The target was a RimI-like ribosomal protein S18 acetylase from Alphaproteobacteria: MPEAITTRRLTRETAGLLENIADEVFDDEISVQRLKAYLESPGHLMILAVCGKQVIGQIAAYVHRHPDQASDVYIDNLGVAPPFQRRGVARRLVDEVLAWGKTLGCDQAWVVTDPENHAARALYEGRGAAAEPIVMFSYKL

The starting binder was a nanobody: QVQLVESGGALVQPGGSLRLSCAASGFIDDFFVMRWYRQAPGKEREWVAGMYSGSIYTSYEDSVKGRFTISRDDARNTVYLQMNSLKPEDTAVYYCNVQDDGSYWGQGTQVTVSS

Predicted structure:
């Protein structure tokens, strides 16, 4: 039997999994300093997809709290190593984030992607998301 | 300033065992990663094993899996590398590295595996 793919929440106890990451799961190397700050911040969730002892996928999300509106979940990043794509891993990771948002009482989740990223669009629309055009502005700090 | 002192390197016969220690002094954050590296003569330094403080997961370079074990003694602020079933190709200077918001290295300890 091929090794099963399981999911683990990133916590201080599971952080050691990040010593063995497949290519293209993250955009850049893990920084211990940034990881510490990330783990100490409330309202963040990262779920790791693990095959054997190797991280082969991840999804990162956080909750936005508002004083005058219901909370929402923003999906910040999603990556699955190429050999593991098209096997339902990304769908599973998205579903777990959506479940997390529901347990926190959030009334929506949202994600942005490049209009030309057809794979990401198919994934999110396949999970029932409605697409809408937006303009993103960014500042360099 | 963090200082790291490795110890435990020795000459051993093939098949033997050795335990390396890395004692830390100075101020270290409670969240850090500990790694062992080694450098054989004429080769680049290579990663051997790693662990994060507080994590139950440890990681190893393929050639040492099942033979080497990284562990930690919080009370003594010391990290260990237990090396079993040693082979001549394990001969190297072994270095301890600790990384928090900085990166710290010891001076190394020599391990020689020979008849």
């Amino acid at each position: 039997m091929p090794e099963a793919i399981t999911t683990r929440r990133l916590t201080r106890e599971t952080a050691g999994l990040l010593e063995n990451i497949a290519d293209e799961v993250f955009d850049d190397e893990i920084s211990v300093q940034r990881l510490k700050a990330y783990l100490e911040s409330p309202g963040h969730l990262m779920i790791l997809a693990v095959c054997g002892k190797q991280v082969i996928g991840q999804i990162a999300a956080y909750v936005h709290r508002h004083p005058d509106q219901a909370s929402d979940v923003y999906i910040d990043n999603l990556g699955v190593a190429p050999p593991f794509q098209r096997r339902g891993v990304a769908r599973r990771l998205v579903d777990e984030v959506l479940a997390w948002g529901k347990t926190l009482g959030c009334d929506q989740a949202w994600v942005v992607t490049d209009p030309e990223n057809h794979a990401a669009r198919a994934l999110y629309e396949g999970r029932g998301a409605a697409a809408e055009p937006i303009v993103m502005f960014s500042y360099k700090l | 300033q963090v200082q790291l002192v490795e110890s435990g390197g020795a000459l051993v016969q093939p098949g033997g065992s050795l335990r390396l220690s890395c004692a830390a002094s100075g101020f270290i954050d409670d969240f850090f990663v500990m790694r062992w590296y080694r450098q054989a003569p004429g080769k680049e330094r290579e990663w051997v094993a790693g662990m994060y403080s507080g994590s139950i997961y440890t990681s190893y370079e393929d050639s040492v899996k099942g033979r080497f074990t990284i562990s930690r003694d919080d009370a003594r602020n010391t990290v260990y590398l237990q090396m079993n079933s040693l082979k001549p190709e394990d001969t190297a200077v072994y270095y301890c590295n600790v990384q928090d918001d900085g990166s710290y290295w010891g001076q190394g300890t020599q391990v020689t595996v020979s008849s």

The site centred on two helical stretches of the target, T14 to E19 and V32 to L39, with R8, R12, E13, N20 and K53 nearby. The binder's CDR1 formed salt bridges from D29 to target K36, D30 to target R12 and R35 to target E19. CDR2 lay along the first stretch, and CDR3 met the second.

All structures and binding effects here were computed, and none was measured. Residues are numbered sequentially along each chain, not by an antibody scheme. Each step mutated the incumbent, the best binder so far, and was compared with it.

## Step 1: position 56

The first mutation was I to V at position 56 in CDR2, whose backbone hydrogen-bonded to that of target E13. Predicted affinity was essentially unchanged, and the starting design stayed. Valine kept the bond, as suits a contact that needs no particular side chain, although binder D30 lost its backbone bond to target R12.

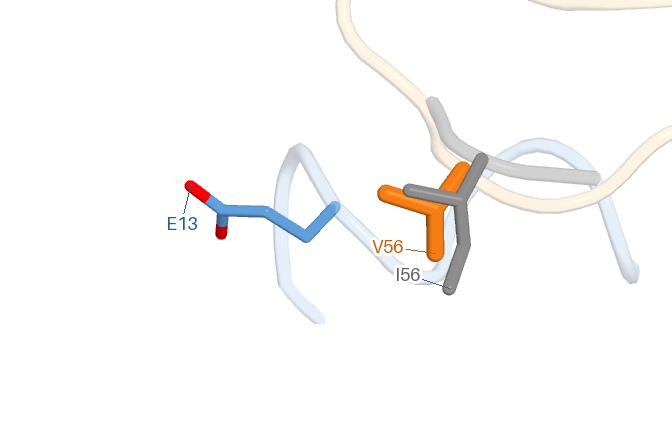
I to V at position 56 beside target E13, with the old side chain gray, the new one orange and target residues blue. These views use one predicted model apiece and draw its polar contacts as dashes; the text follows the consensus of the predictions, so the two can differ.

## Step 2: position 57

Y to L at position 57 replaced a CDR2 tyrosine that hydrogen-bonded to target R8 and lay against T14, G16 and L17. The variant came out far behind in the prediction and was dropped. It could not be placed reliably on the target. Leucine may have lacked the flat face needed to cover the surface around G16.

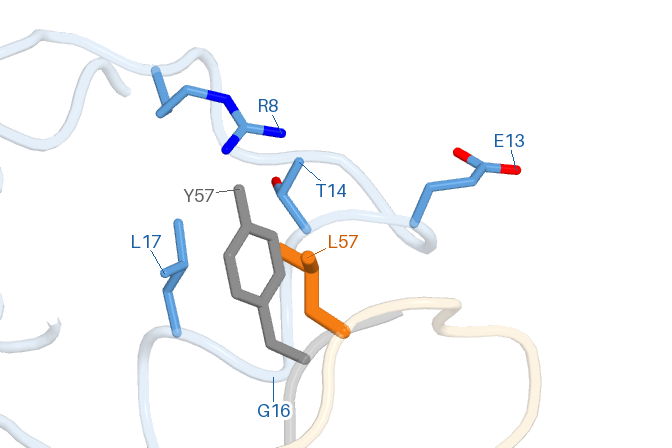
Y to L at position 57, with target R8, T14, G16 and L17.

## Step 3: position 55

Binder S55 in CDR2 hydrogen-bonded to the target backbone at E13 and G16. S to Y at position 55 was predicted to diminish binding greatly and was discarded. No dependable binding arrangement emerged, perhaps because a bulky ring could not fit so close to the target's main chain.

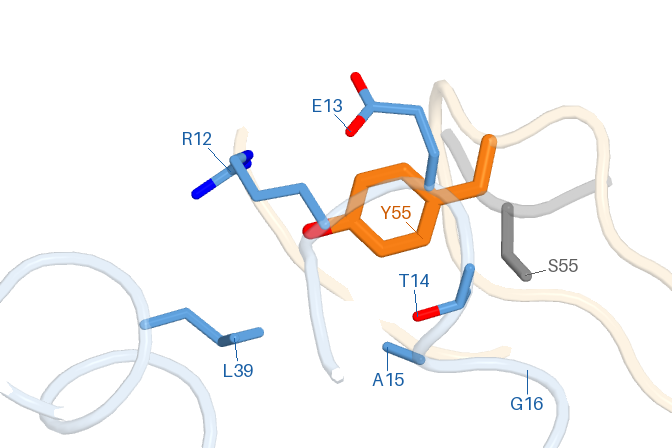
S to Y at position 55, with target R12 to G16 and L39.

## Step 4: position 57

Y to R at position 57 again replaced the tyrosine that met target R8, T14, G16 and L17. Predicted affinity fell steeply, leaving the incumbent in place and the variant's placement uncertain. Arginine removed the ring and would have brought positive charge near target R8, either of which could have hurt.

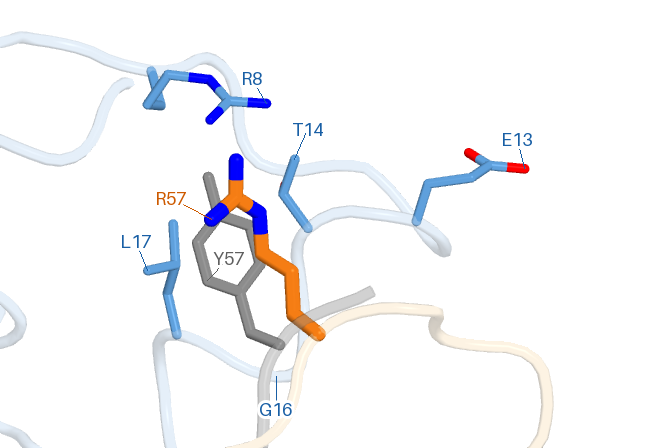
Y to R at position 57, with target R8, T14, G16 and L17.

## Step 5: positions 33 and 100

V to A at position 33 came with D to N at position 100. Binder V33 in CDR1 rested on target V32, while D100 in CDR3 only grazed target V32 and Q33. The pair came out ahead in the prediction and became the incumbent.

Both new residues made only faint contact, but binder F31, R35 and Y52 gained packing against target A15, E19 and V32, respectively. Less bulk or less negative charge may have let the surfaces settle together; neither mutation was tested alone.

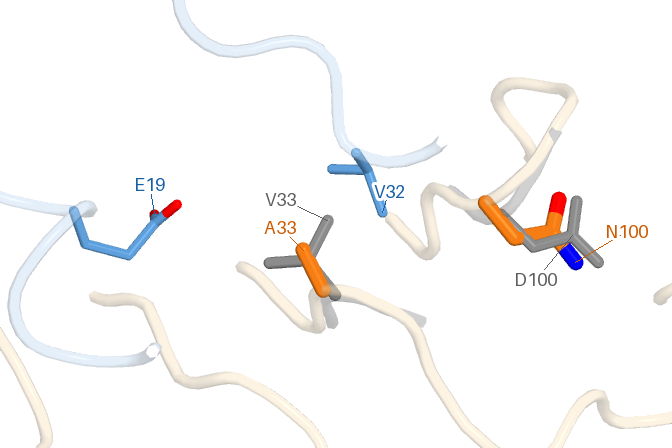
V to A at position 33 and D to N at position 100, with target E19 and V32.

## Step 6: position 57

Y to W at position 57 enlarged the ring that lay on target T14, G16 and L17 and hydrogen-bonded to R8. Predicted affinity fell, and tyrosine stayed. Tryptophan packed against all four residues but lost the hydrogen bond, a trade that apparently did not pay in this design.

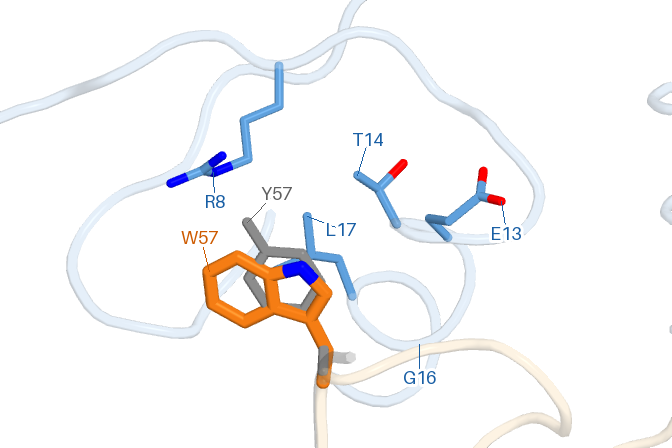
Y to W at position 57, with target R8, T14, G16 and L17.

## Step 7: position 59

S to Y at position 59 replaced a CDR2 serine that touched target E19. It was predicted to boost binding and was carried forward.

The tyrosine packed against target E19, N20 and K53 and hydrogen-bonded to the K53 backbone. Binder T58 and N100 gained backbone bonds to target K53 and Q33, respectively. Binder S55 lost both its hydrogen bonds, and Y52 lost contact with target A15. The long ring with its polar tip probably compensated by anchoring CDR2 further along the site.

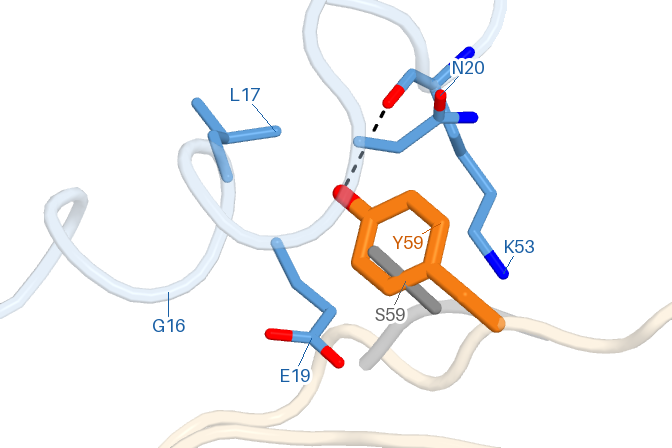
S to Y at position 59, with target E19, N20 and K53.

## Step 8: position 51

Binder M51 in CDR2 just brushed target E19. With M to Y at position 51, predicted affinity fell sharply, so methionine remained. Tyrosine's contact was equally faint, leaving the loss unexplained by the interface. The ring may have disturbed the nanobody's own packing.

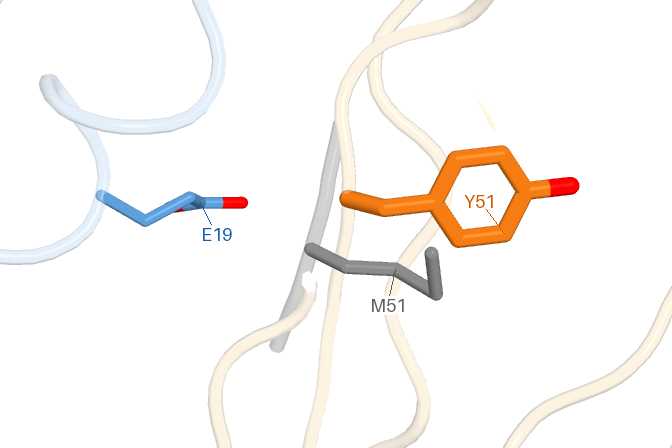
M to Y at position 51, with target E19.

## Step 9: positions 33 and 59

This step combined A to I at position 33 with Y to S at position 59. The alanine lightly touched target E19 and V32, and the tyrosine engaged E19, N20 and K53. The variant came out far behind in the prediction and was set aside.

Isoleucine pressed on target V32, while serine retained only a trace of contact with E19. A few earlier contacts returned, but the packing gained in step 5 disappeared. Losing tyrosine probably cost something, given step 7, and the bulk at 33 may have added to it.

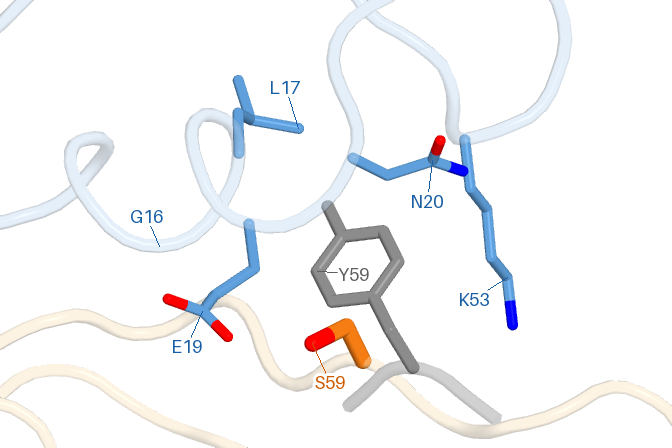
Y to S at position 59, with target E19, N20 and K53.

## Step 10: position 57

Y to W at position 57 was tried again, now with Y59 present. Binder Y57 still hydrogen-bonded to target R8 and covered G16 and L17, but no longer packed against T14. Predicted affinity rose, making this variant the incumbent.

Tryptophan spanned target R8, T14, G16, L17 and K53. Only position 59 differed from step 6, so Y59 may have shifted the loop to where the wider ring could reach K53. A mutation's value can depend on its neighbours.

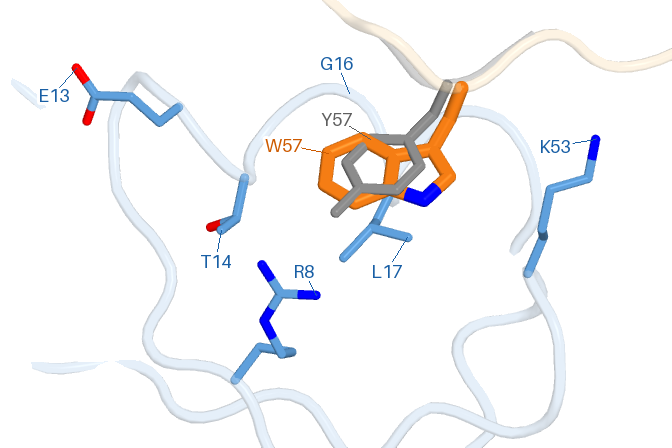
Y to W at position 57, with target R8, T14, G16, L17 and K53.

## Step 11: position 58

T to L at position 58 changed a CDR2 residue whose backbone bonded to target K53. This was predicted to diminish binding severely and was not kept. The modelled complex was unreliable. A backbone contact alone does not explain this, but threonine may have helped shape the strand carrying W57 and Y59.

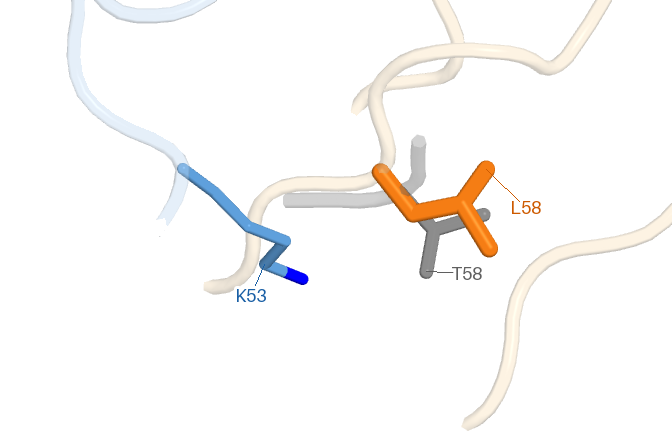
T to L at position 58 near target K53, with the variant laid onto the earlier design's pose.

## Step 12: positions 30 and 59

D to Y at position 30 accompanied Y to H at position 59. Binder D30 held target R12 through a salt bridge and a backbone bond, while Y59 met target E19, N20 and K53. Predicted affinity fell a long way, and the incumbent stood.

Y30 lay against target R12, K36 and E40 and hydrogen-bonded to E40. H59 packed on target L17, E19, N20 and K53 and bonded to the G16 and K53 backbones. These contacts apparently did not offset the lost salt bridge, binder W57's lost contact with K53, or N100's lost bond to target Q33. Neither mutation could be blamed individually.

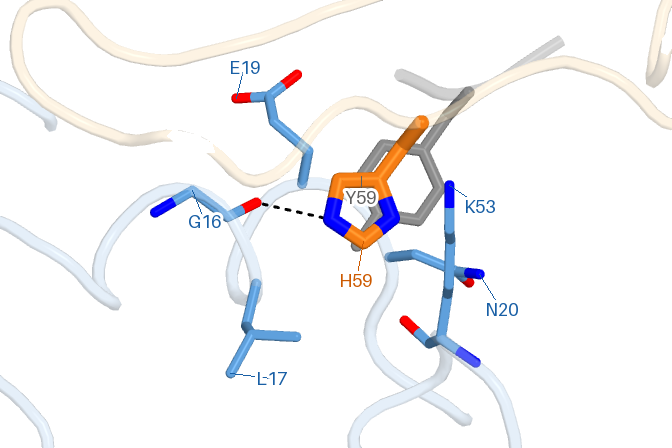
Y to H at position 59, with target G16, L17, E19, N20 and K53.

## Step 13: positions 31 and 99

F to T at position 31 was paired with Q to E at position 99. Binder F31 in CDR1 nestled among target R12, A15, V32, L35, K36 and L39, and Q99 in CDR3 leaned on V32. The pair finished far behind in the prediction and was dropped, with no trustworthy model of the complex. Emptying a largely hydrophobic patch was a plausible cause, though so was placing a charge beside target V32.

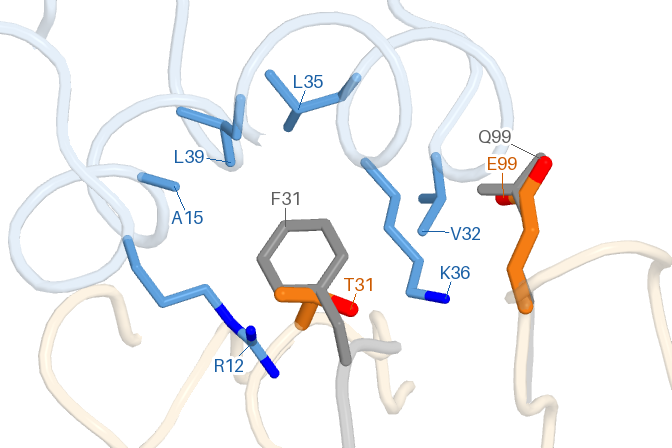
F to T at position 31 and Q to E at position 99, laid onto the earlier design's pose, with target R12, A15, V32, L35, K36 and L39.

## Step 14: position 59

Y to V at position 59 replaced the ring contacting target E19, N20 and K53. Predicted affinity plunged, so tyrosine stayed. The variant's position on the target was unresolved. Short, nonpolar valine probably could neither span these residues nor bond to the K53 backbone.

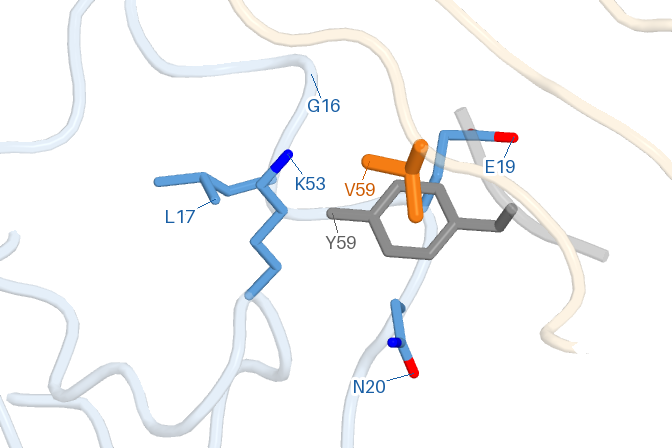
Y to V at position 59, with target E19, N20 and K53.

## Step 15: position 59

Y to K at position 59 put a positive charge in place of the tyrosine lying against target E19, N20 and K53. It was predicted to diminish binding heavily and was rejected, again without a clear placement. Lysine might have paired with E19, but it offered no flat packing surface and may have been repelled by K53.

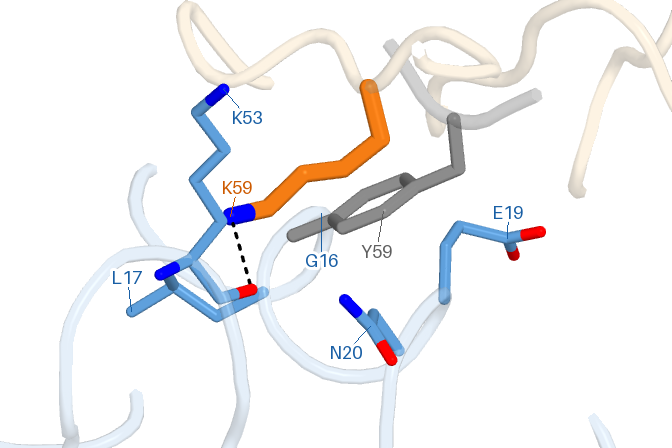
Y to K at position 59, with target E19, N20 and K53.

## What the predictions favor

The best design came from step 10 and carried A33, W57, Y59 and N100: QVQLVESGGALVQPGGSLRLSCAASGFIDDFFAMRWYRQAPGKEREWVAGMYSGSIWTYYEDSVKGRFTISRDDARNTVYLQMNSLKPEDTAVYYCNVQNDGSYWGQGTQVTVSS

Its predicted affinity was far above the starting design's, and its interface was modelled with confidence.

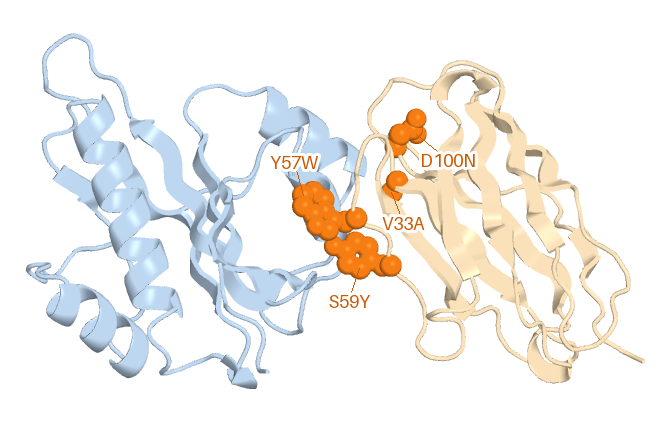
The final complex, with the target pale blue, the binder pale orange and side chains that differ from the start as orange spheres.

The predictions favored two aromatic residues in CDR2: tyrosine at 59, reaching target E19, N20 and K53, and, once that was present, tryptophan at 57 across target R8, T14, G16, L17 and K53. A small residue at binder position 33 and a neutral amide at 100 were favored as a pair.

Binder F31 filled the patch around target V32, L35 and L39, while D29, D30 and R35 complemented the charges of target K36, R12 and E19. These looked worth preserving, although none was mutated alone.

The predictions argued against leucine or arginine at 57, valine or lysine at 59, tyrosine at 51 or 55, and leucine at 58. Overall, they favored broad rings on the exposed target surface, matched charges around them, and no added bulk where the binder lay close to the target's backbone.